Changing a helical minibinder against a GYD domain

The target, a protein of the GYD domain superfamily: MGTYVILSTLTDEGRKTIKEKPSRILEVNKELEKMGVKVKEQYALLGPYDFVSIVDAKDNETIMKMSVELGSRGSVQLLTLAGLPVADFVKKIK

The starting design, an 86-residue minibinder: HHESPAEREARARRFIRRIQRILRRFQRSRSRREKRRLARQALRLFERMGDPDLRAETAFLQFLTVAARDPEIARILREWLERLSQ

The predicted pose of the binder on its target:
Amino acid sequence: MGTYVILSTLTDEGRKTIKEKPSRILEVNKELEKMGVKVKEQYALLGPYDFVSIVDAKDNETIMKMSVELGSRGSVQLLTLAGLPVADFVKKIK
Amino acid sequence: HHESPAEREARARRFIRRIQRILRRFQRSRSRREKRRLARQALRLFERMGDPDLRAETAFLQFLTVAARDPEIARILREWLERLSQ
């Protein structure tokens, strides 16, 4: 099980979709859950990114499959940061 | 024992630089043949990386997301992922 921080930027195509159907954001979250990517927290942002999502995935293969799937849709650009909880990080560096 | 922390970090930094260079060439290319070659090169680099550093994994995930916008490349990536699962 791994934790990832996903910073998303809507493409022009994605902006049109969200303007017409804002709930599409939540639909995509459900689709990700079916793929094994659980969205734990998600915020709409002001600035260079449009959304931040904190997700858990079973393994890096699962997150790679997500990256290919969402990339192929063309609605978002993703920056997916692999990470771990700070408590776990502290244990690793002791 | 076999690889020091410093050696692991150097290996990860080399991988990140190479993947980022491949991505830049991929984005500039107008050749389908070159894009396929670059995508396969990125996949081979990841396979040879072994146990990826978190920063190396992040860079590779970025490559996957960007490259998958090209439908032909997306098929190559999906096929690779299926082979990886086996």

The site consists of a target helix, from N60 to S72, and the strand residues beside it, Y4 and Q77 to A82, which lead into a loop at G83 and L84. The binder meets it mainly with its third and fourth helices. All structures and outcomes here are computational predictions, and none comes from an assay.

Each candidate is made from the template, the best design so far, and its changes are carried forward only if it improves on that template. Residues belong to the binder unless labelled as the target's.

1. Q: E57 hydrogen-bonds to target Y4 and lies against target A82, R69 grazes the site near target G71, and S85 hydrogen-bonds to target E61. What comes of E57→S/R69→I/S85→D?

A: The candidate is expected to be a much weaker binder, and no reliable pose emerges. Serine may be too short to cover target Y4, and aspartate may repel target E61, but the changes cannot be judged separately.

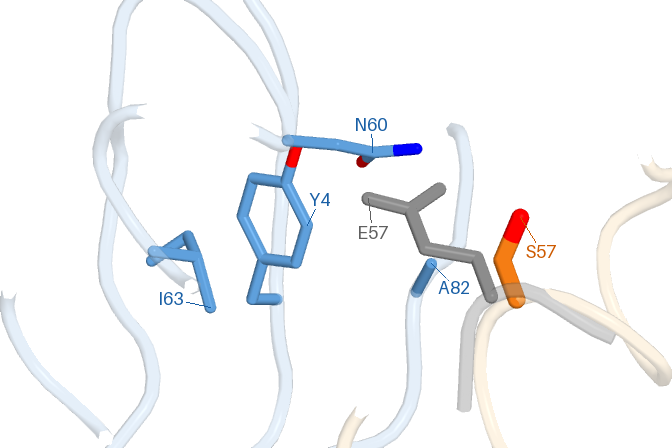
E57→S beside target Y4, N60, I63 and A82, with the old side chain gray, the new one orange and target residues blue. Only one of the repeated predictions is pictured each time, with dashes for its possible hydrogen bonds; the text follows the consensus of the predictions, so the two can differ.

2. Q: T58, on the third helix, rests on target L81 and hydrogen-bonds to the backbone of target A82. What does T58→S do?

A: It is predicted to boost binding, and the candidate becomes the template. Serine keeps both contacts and adds a hydrogen bond to the backbone of target T80. Shedding the methyl group probably lets the hydroxyl settle more comfortably against the strand.

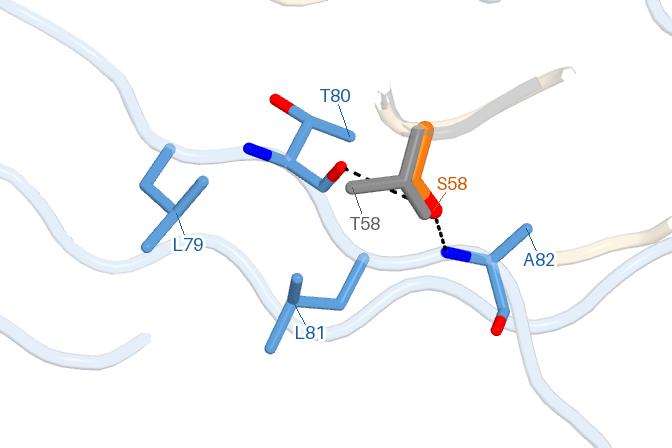
T58→S beside target L79, T80, L81 and A82.

3. Q: L54 covers target A82 and G83, A68 sits against target V68, G71 and S72, and R69 has only glancing contacts. How does L54→N/A68→P/R69→E fare?

A: It is far inferior by the score, with no dependable placement on the target. Proline is a natural suspect, since it lacks the backbone NH that a helix needs, though the other changes may contribute.

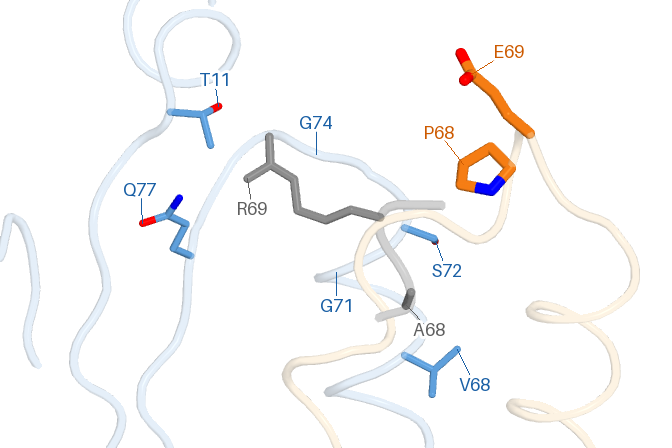
A68→P and R69→E, superimposed on the template's pose, near target T11, V68, G71, S72, G74 and Q77.

4. Q: L64, in the middle of the third helix, lies across target M64 and V68. What follows from L64→I?

A: This change is predicted to diminish binding sharply. Isoleucine keeps both partners and adds target S67. Elsewhere Q62, R69 and R78 gain contacts, but E57 loses target Y4 and L54 loses target G83. Branching next to the backbone may shift the helix, so shape seems to matter here even between equally hydrophobic isomers.

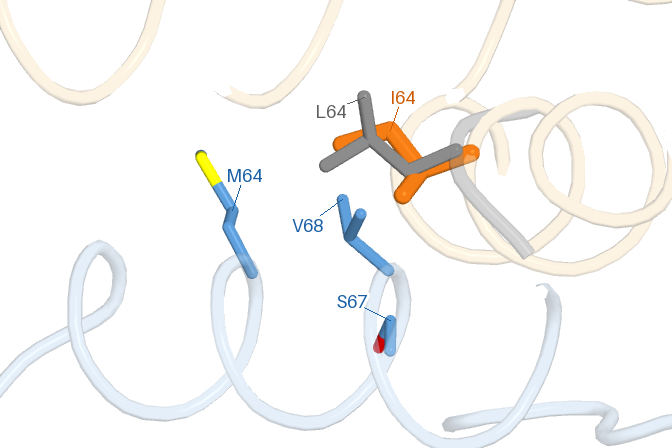
L64→I beside target M64, S67 and V68.

5. Q: F46, on the second helix, touches target M64, L54 covers target A82 and G83, and L61 nestles among target Y4, I63, M64 and T80. What is the effect of F46→Y/L54→R/L61→G?

A: A much weaker binder is expected. Y46 and R54 keep their predecessors' partners, but G61 merely brushes target S67, and E57 moves from target Y4 and A82 to target N60. Glycine probably leaves a hole between the target's helix and strands, although it is not tested alone.

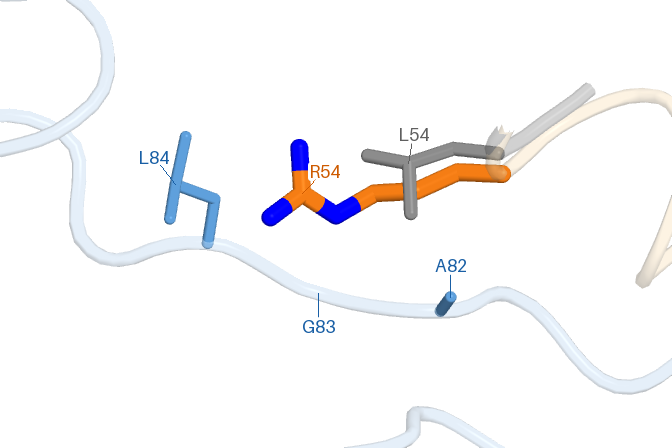
L54→R beside target A82, G83 and L84.

6. Q: R78, on the fourth helix, forms a salt bridge with target E69 and a hydrogen bond with target S72. How does R78→I compare?

A: It is inferior by the score. Isoleucine touches target V68 but makes neither polar interaction, and A68 loses contact with target S72. A new nonpolar contact apparently does not repay the loss of a long, charged side chain at this polar edge.

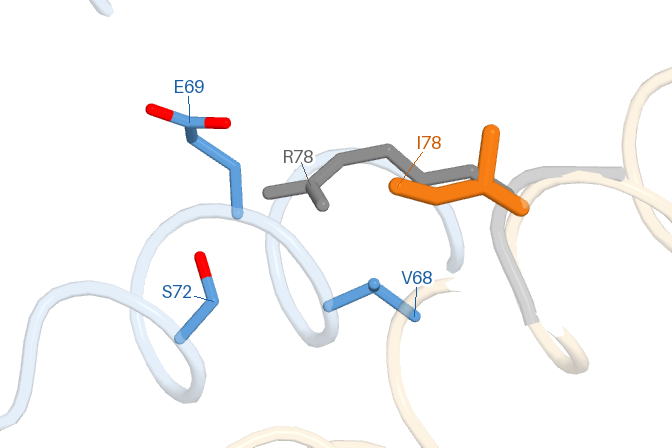
R78→I beside target V68, E69 and S72.

7. Q: L61 is surrounded by target Y4, I63, M64 and T80, while R69 and A74 just skim the region around target S72. What happens with L61→K/R69→K/A74→V?

A: Predicted binding falls steeply, and the complex has no trustworthy pose. Burying lysine's charge in a largely nonpolar pocket is a plausible cause, though the other two changes are not cleared.

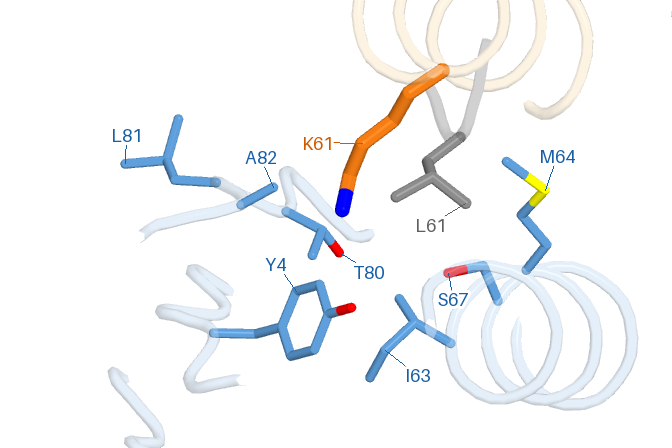
L61→K among target Y4, I63, M64, S67, T80, L81 and A82.

8. Q: M49, on the second helix, has no lasting contact with the target, and T65, on the third, leans on target L78. What does M49→H/T65→S bring?

A: The candidate is expected to be a stronger binder and takes over as the template. S65 touches target S67 as well as L78, while H49 makes no steady contact. The smaller serine may let the helices sit closer, but an indirect effect of histidine is also possible.

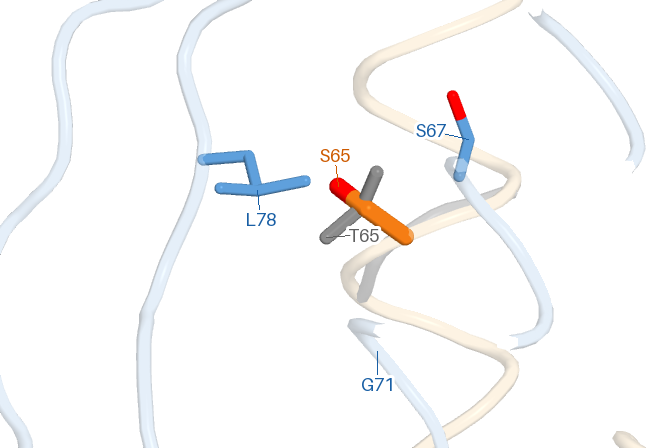
T65→S beside target S67, G71 and L78.

9. Q: S58 lies on target L81 and hydrogen-bonds to the backbone of target A82. What is the result of S58→N?

A: Binding is predicted to diminish. Asparagine makes the same contacts, so these do not explain the decline. Since serine also outdoes threonine, the position may simply suit the smallest hydrogen-bonding side chain.

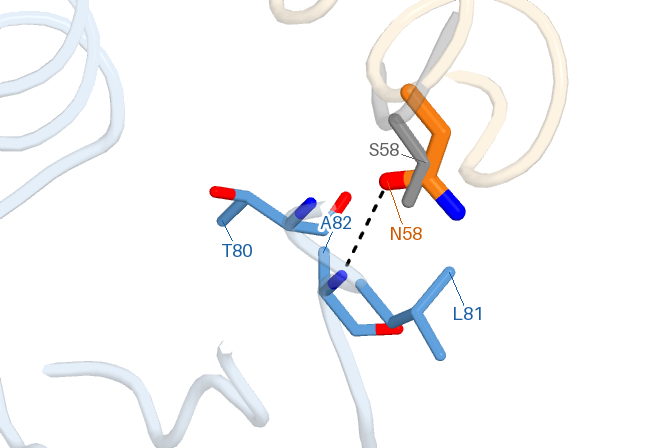
S58→N beside target T80, L81 and A82.

10. Q: E57 rests on target Y4 and hydrogen-bonds to it, while R69 and A74 make faint contacts around target S72. Where does E57→R/R69→V/A74→L stand?

A: By the score it is greatly inferior. R57 keeps the bond to target Y4 and reaches target N60, and V69 stays marginal. L74 now presses on target S72, which loses its hydrogen bond from R78. Leucine may be crowding that arginine, though no change is isolated.

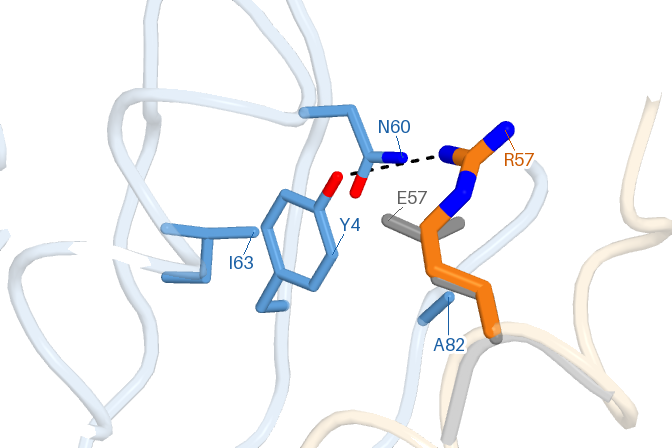
E57→R beside target Y4, N60, I63 and A82.

11. Q: S65 sits between S67 on the target's helix and L78 on its strand. What does S65→I do there?

A: It is predicted to diminish binding severely, leaving no credible pose. Isoleucine, like the original threonine, branches next to the backbone, and it is larger still. Bulk so close to the helix probably holds the binder off the target.

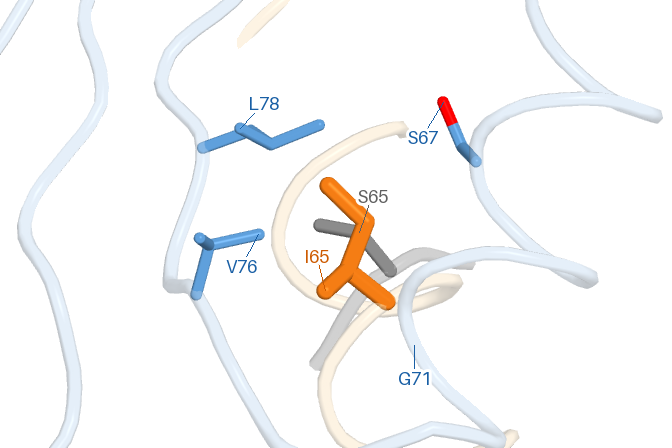
S65→I beside target S67, G71, V76 and L78.

12. Q: E57 contacts target Y4 through packing and a hydrogen bond, Q62 grazes target L78, and V66 has no steady partner. How does E57→L/Q62→N/V66→A turn out?

A: It is superior by the score, and all three changes enter the template. L57 lies against target Y4, N60 and A82, N62 brushes target L78 and L79, and A66 stays clear. The hydrogen bond to target Y4 is evidently dispensable. Nonpolar coverage may serve better, or alanine may steady the helix, but the credit cannot be divided.

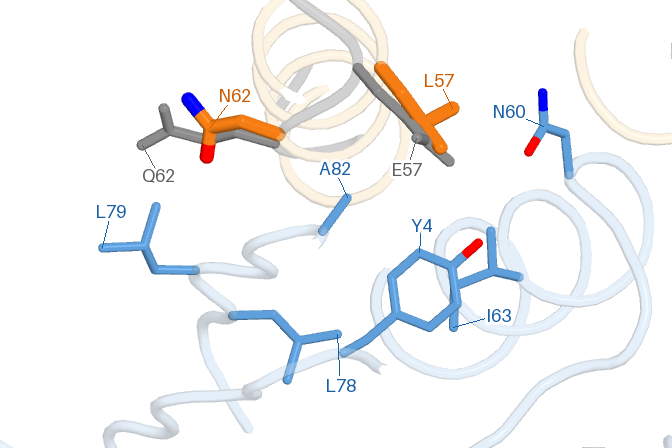
E57→L and Q62→N near target Y4, N60, I63, L78, L79 and A82.

13. Q: On the fourth helix, A74 skims target V68 and S72, L77 rests on target V68, and R78 pairs with target E69 and S72. What comes of A74→L/L77→N/R78→V?

A: This candidate is expected to be a far weaker binder. L74 meets target S72 and N77 still touches target V68, but V78 loses both polar links and L81 slips off target M64. Losing arginine, already costly in candidate 6, may be compounded by placing a polar amide against valine.

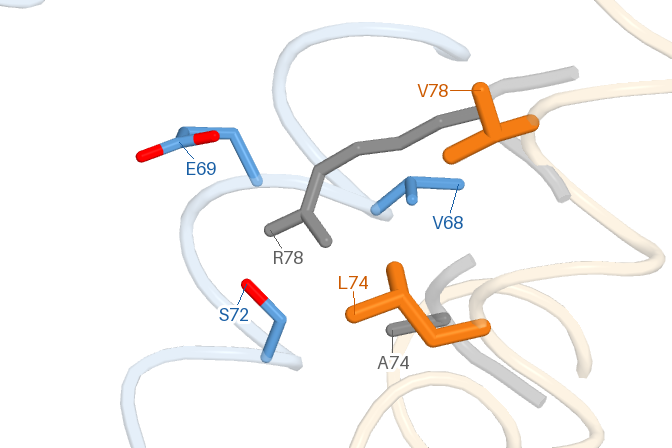
R78→V and A74→L near target V68, E69 and S72.

14. Q: L61 fills the space between target Y4, I63, M64 and T80, and L64 spans target M64 and V68. What is predicted for L61→I/L64→W?

A: Binding is predicted to diminish greatly, and no convincing pose is found. Both replacements are hydrophobic, so shape is the likelier problem. Tryptophan may be too large, or isoleucine may branch in the wrong place.

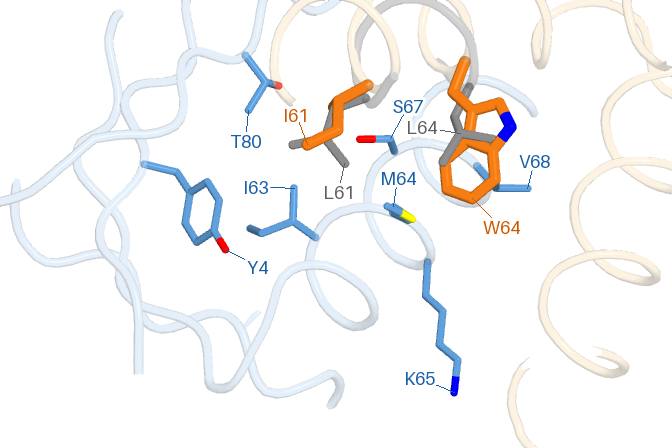
L61→I and L64→W near target Y4, I63, M64, K65, S67, V68 and T80.

15. Q: F46 reaches from the second helix to target M64. What does F46→Y do by itself?

A: The candidate is about level by the score, so the template keeps phenylalanine. Tyrosine's ring makes the same contact, and its hydroxyl appears to be tolerated. This suggests that the loss in candidate 5 comes from the changes at positions 54 or 61.

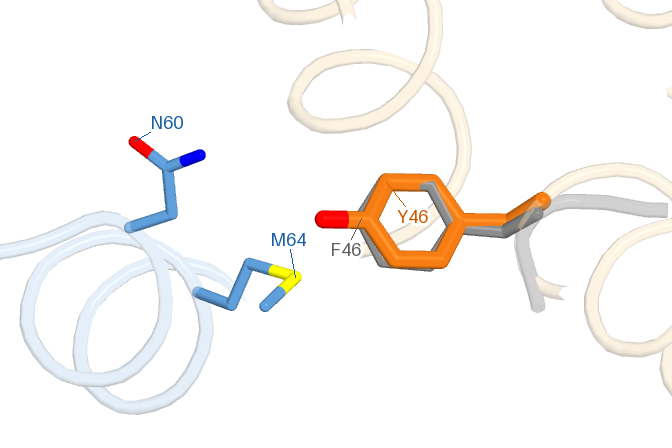
F46→Y beside target N60 and M64.

16. Q: S58 hydrogen-bonds to the backbone of target A82, and R69 lightly touches target G71 and Q77. How does S58→N/R69→S fare?

A: It is expected to be a weaker binder. N58 keeps the bond and lies on target L81 and A82, S69 grazes target G71, and N62 gains a hydrogen bond to the target T80 backbone. However, L54 loses target G83 and L57 loses target A82. In line with candidate 9, asparagine may be too large, here nudging its neighbors away.

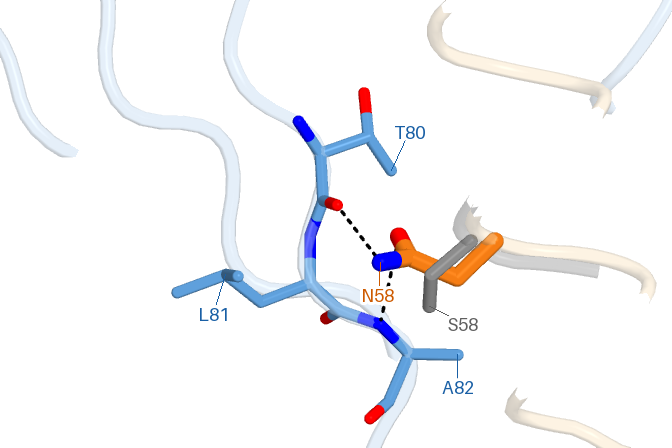
S58→N near target T80, L81 and A82.

17. Q: L61, L64 and L81 all touch target M64. L61 also meets target Y4, I63 and T80, L64 meets target V68, and L81 meets target K65 and V68. What follows from L61→I/L64→Y/L81→E?

A: The score rates it far inferior, and its pose cannot be established. Glutamate could in principle pair with target K65, but it brings charge to a nonpolar patch just as two central leucines change shape. Any of the three could be responsible.

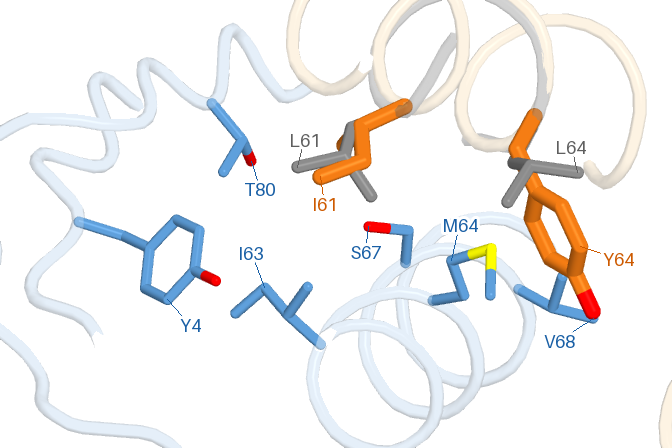
L61→I and L64→Y, superimposed on the template's pose, near target Y4, I63, M64, S67, V68 and T80.

18. Q: L54 covers target A82, G83 and L84, L57 lies on target Y4, N60 and A82, and S65 touches target S67 and L78. What is the effect of L54→F/L57→N/S65→F?

A: The combination is predicted to diminish binding. F65 spreads over target S67, L70, G71, V76, Q77 and L78, and N62 and R69 gain contacts. Yet F54 misses target G83, N57 retains only a hydrogen bond to target N60, A68 leaves target S72, and S85 loses target E61. The ring at 65 seems to find room that isoleucine cannot, but the added contacts apparently fail to offset the losses.

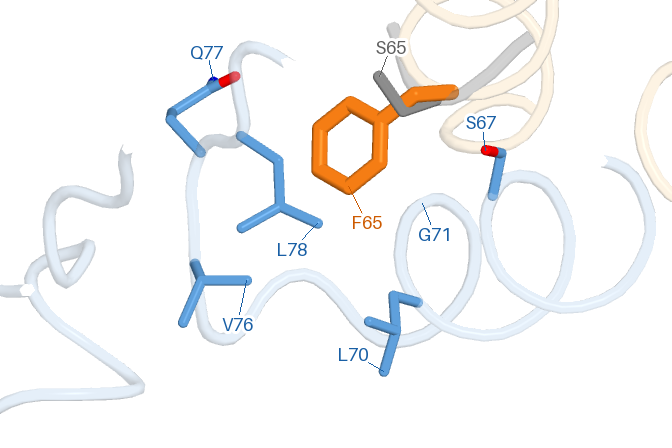
S65→F beside target S67, L70, G71, V76, Q77 and L78.

19. Q: F60, on the third helix, lies against target M64, and R69 grazes target G71 and Q77. What happens with F60→N/R69→Q?

A: A much weaker binder is expected. Q69 settles on target G71, but the binder's N60 has no steady partner. Removing an aromatic ring from around target M64 is a likely cause, although a contribution from position 69 cannot be excluded.

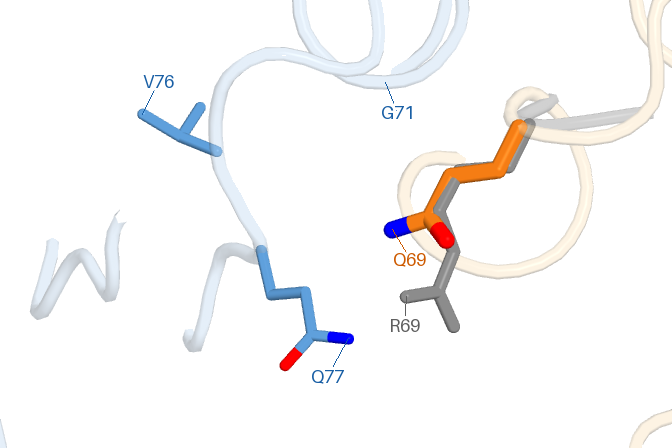
R69→Q beside target G71, V76 and Q77.

The best design overall is candidate 12, which carries M49→H/E57→L/T58→S/Q62→N/T65→S/V66→A. It is expected to be a much stronger binder than the starting design, and its interface is predicted with confidence.

Its sequence: HHESPAEREARARRFIRRIQRILRRFQRSRSRREKRRLARQALRLFERHGDPDLRALSAFLNFLSAAARDPEIARILREWLERLSQ

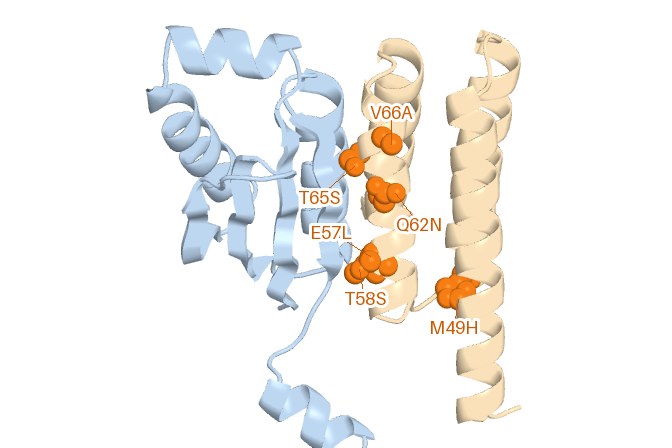
The whole final complex, with the target pale blue, the binder pale orange and side chains that differ from the start as orange spheres.

On this target, the predictions favor a closely fitted nonpolar center. F46, F60, L61, L64, W80 and L81 surround target M64, while L64, A68, L77 and L81 cover target V68. Leucine is favored at 64, where even isoleucine is costly, and every candidate that replaces L61 fares far worse, though always with other changes. Position 46 accepts phenylalanine or tyrosine. Toward target Y4 and A82, the best design uses leucines at 54 and 57.

Where the third helix runs close to the target, the predictions favor small side chains: serine at 58 to bond with the target A82 backbone, serine at 65, and probably alanine at 68. At the edges they favor R78 for target E69 and S72, and the best design keeps S85 bonded to target E61. They disfavor asparagine at 58, isoleucine at 65 and loss of the arginine at 78. On the less direct evidence of combined changes, they also argue against charges, cavities or oversized rings among the central leucines, proline at 68 and added bulk at 74.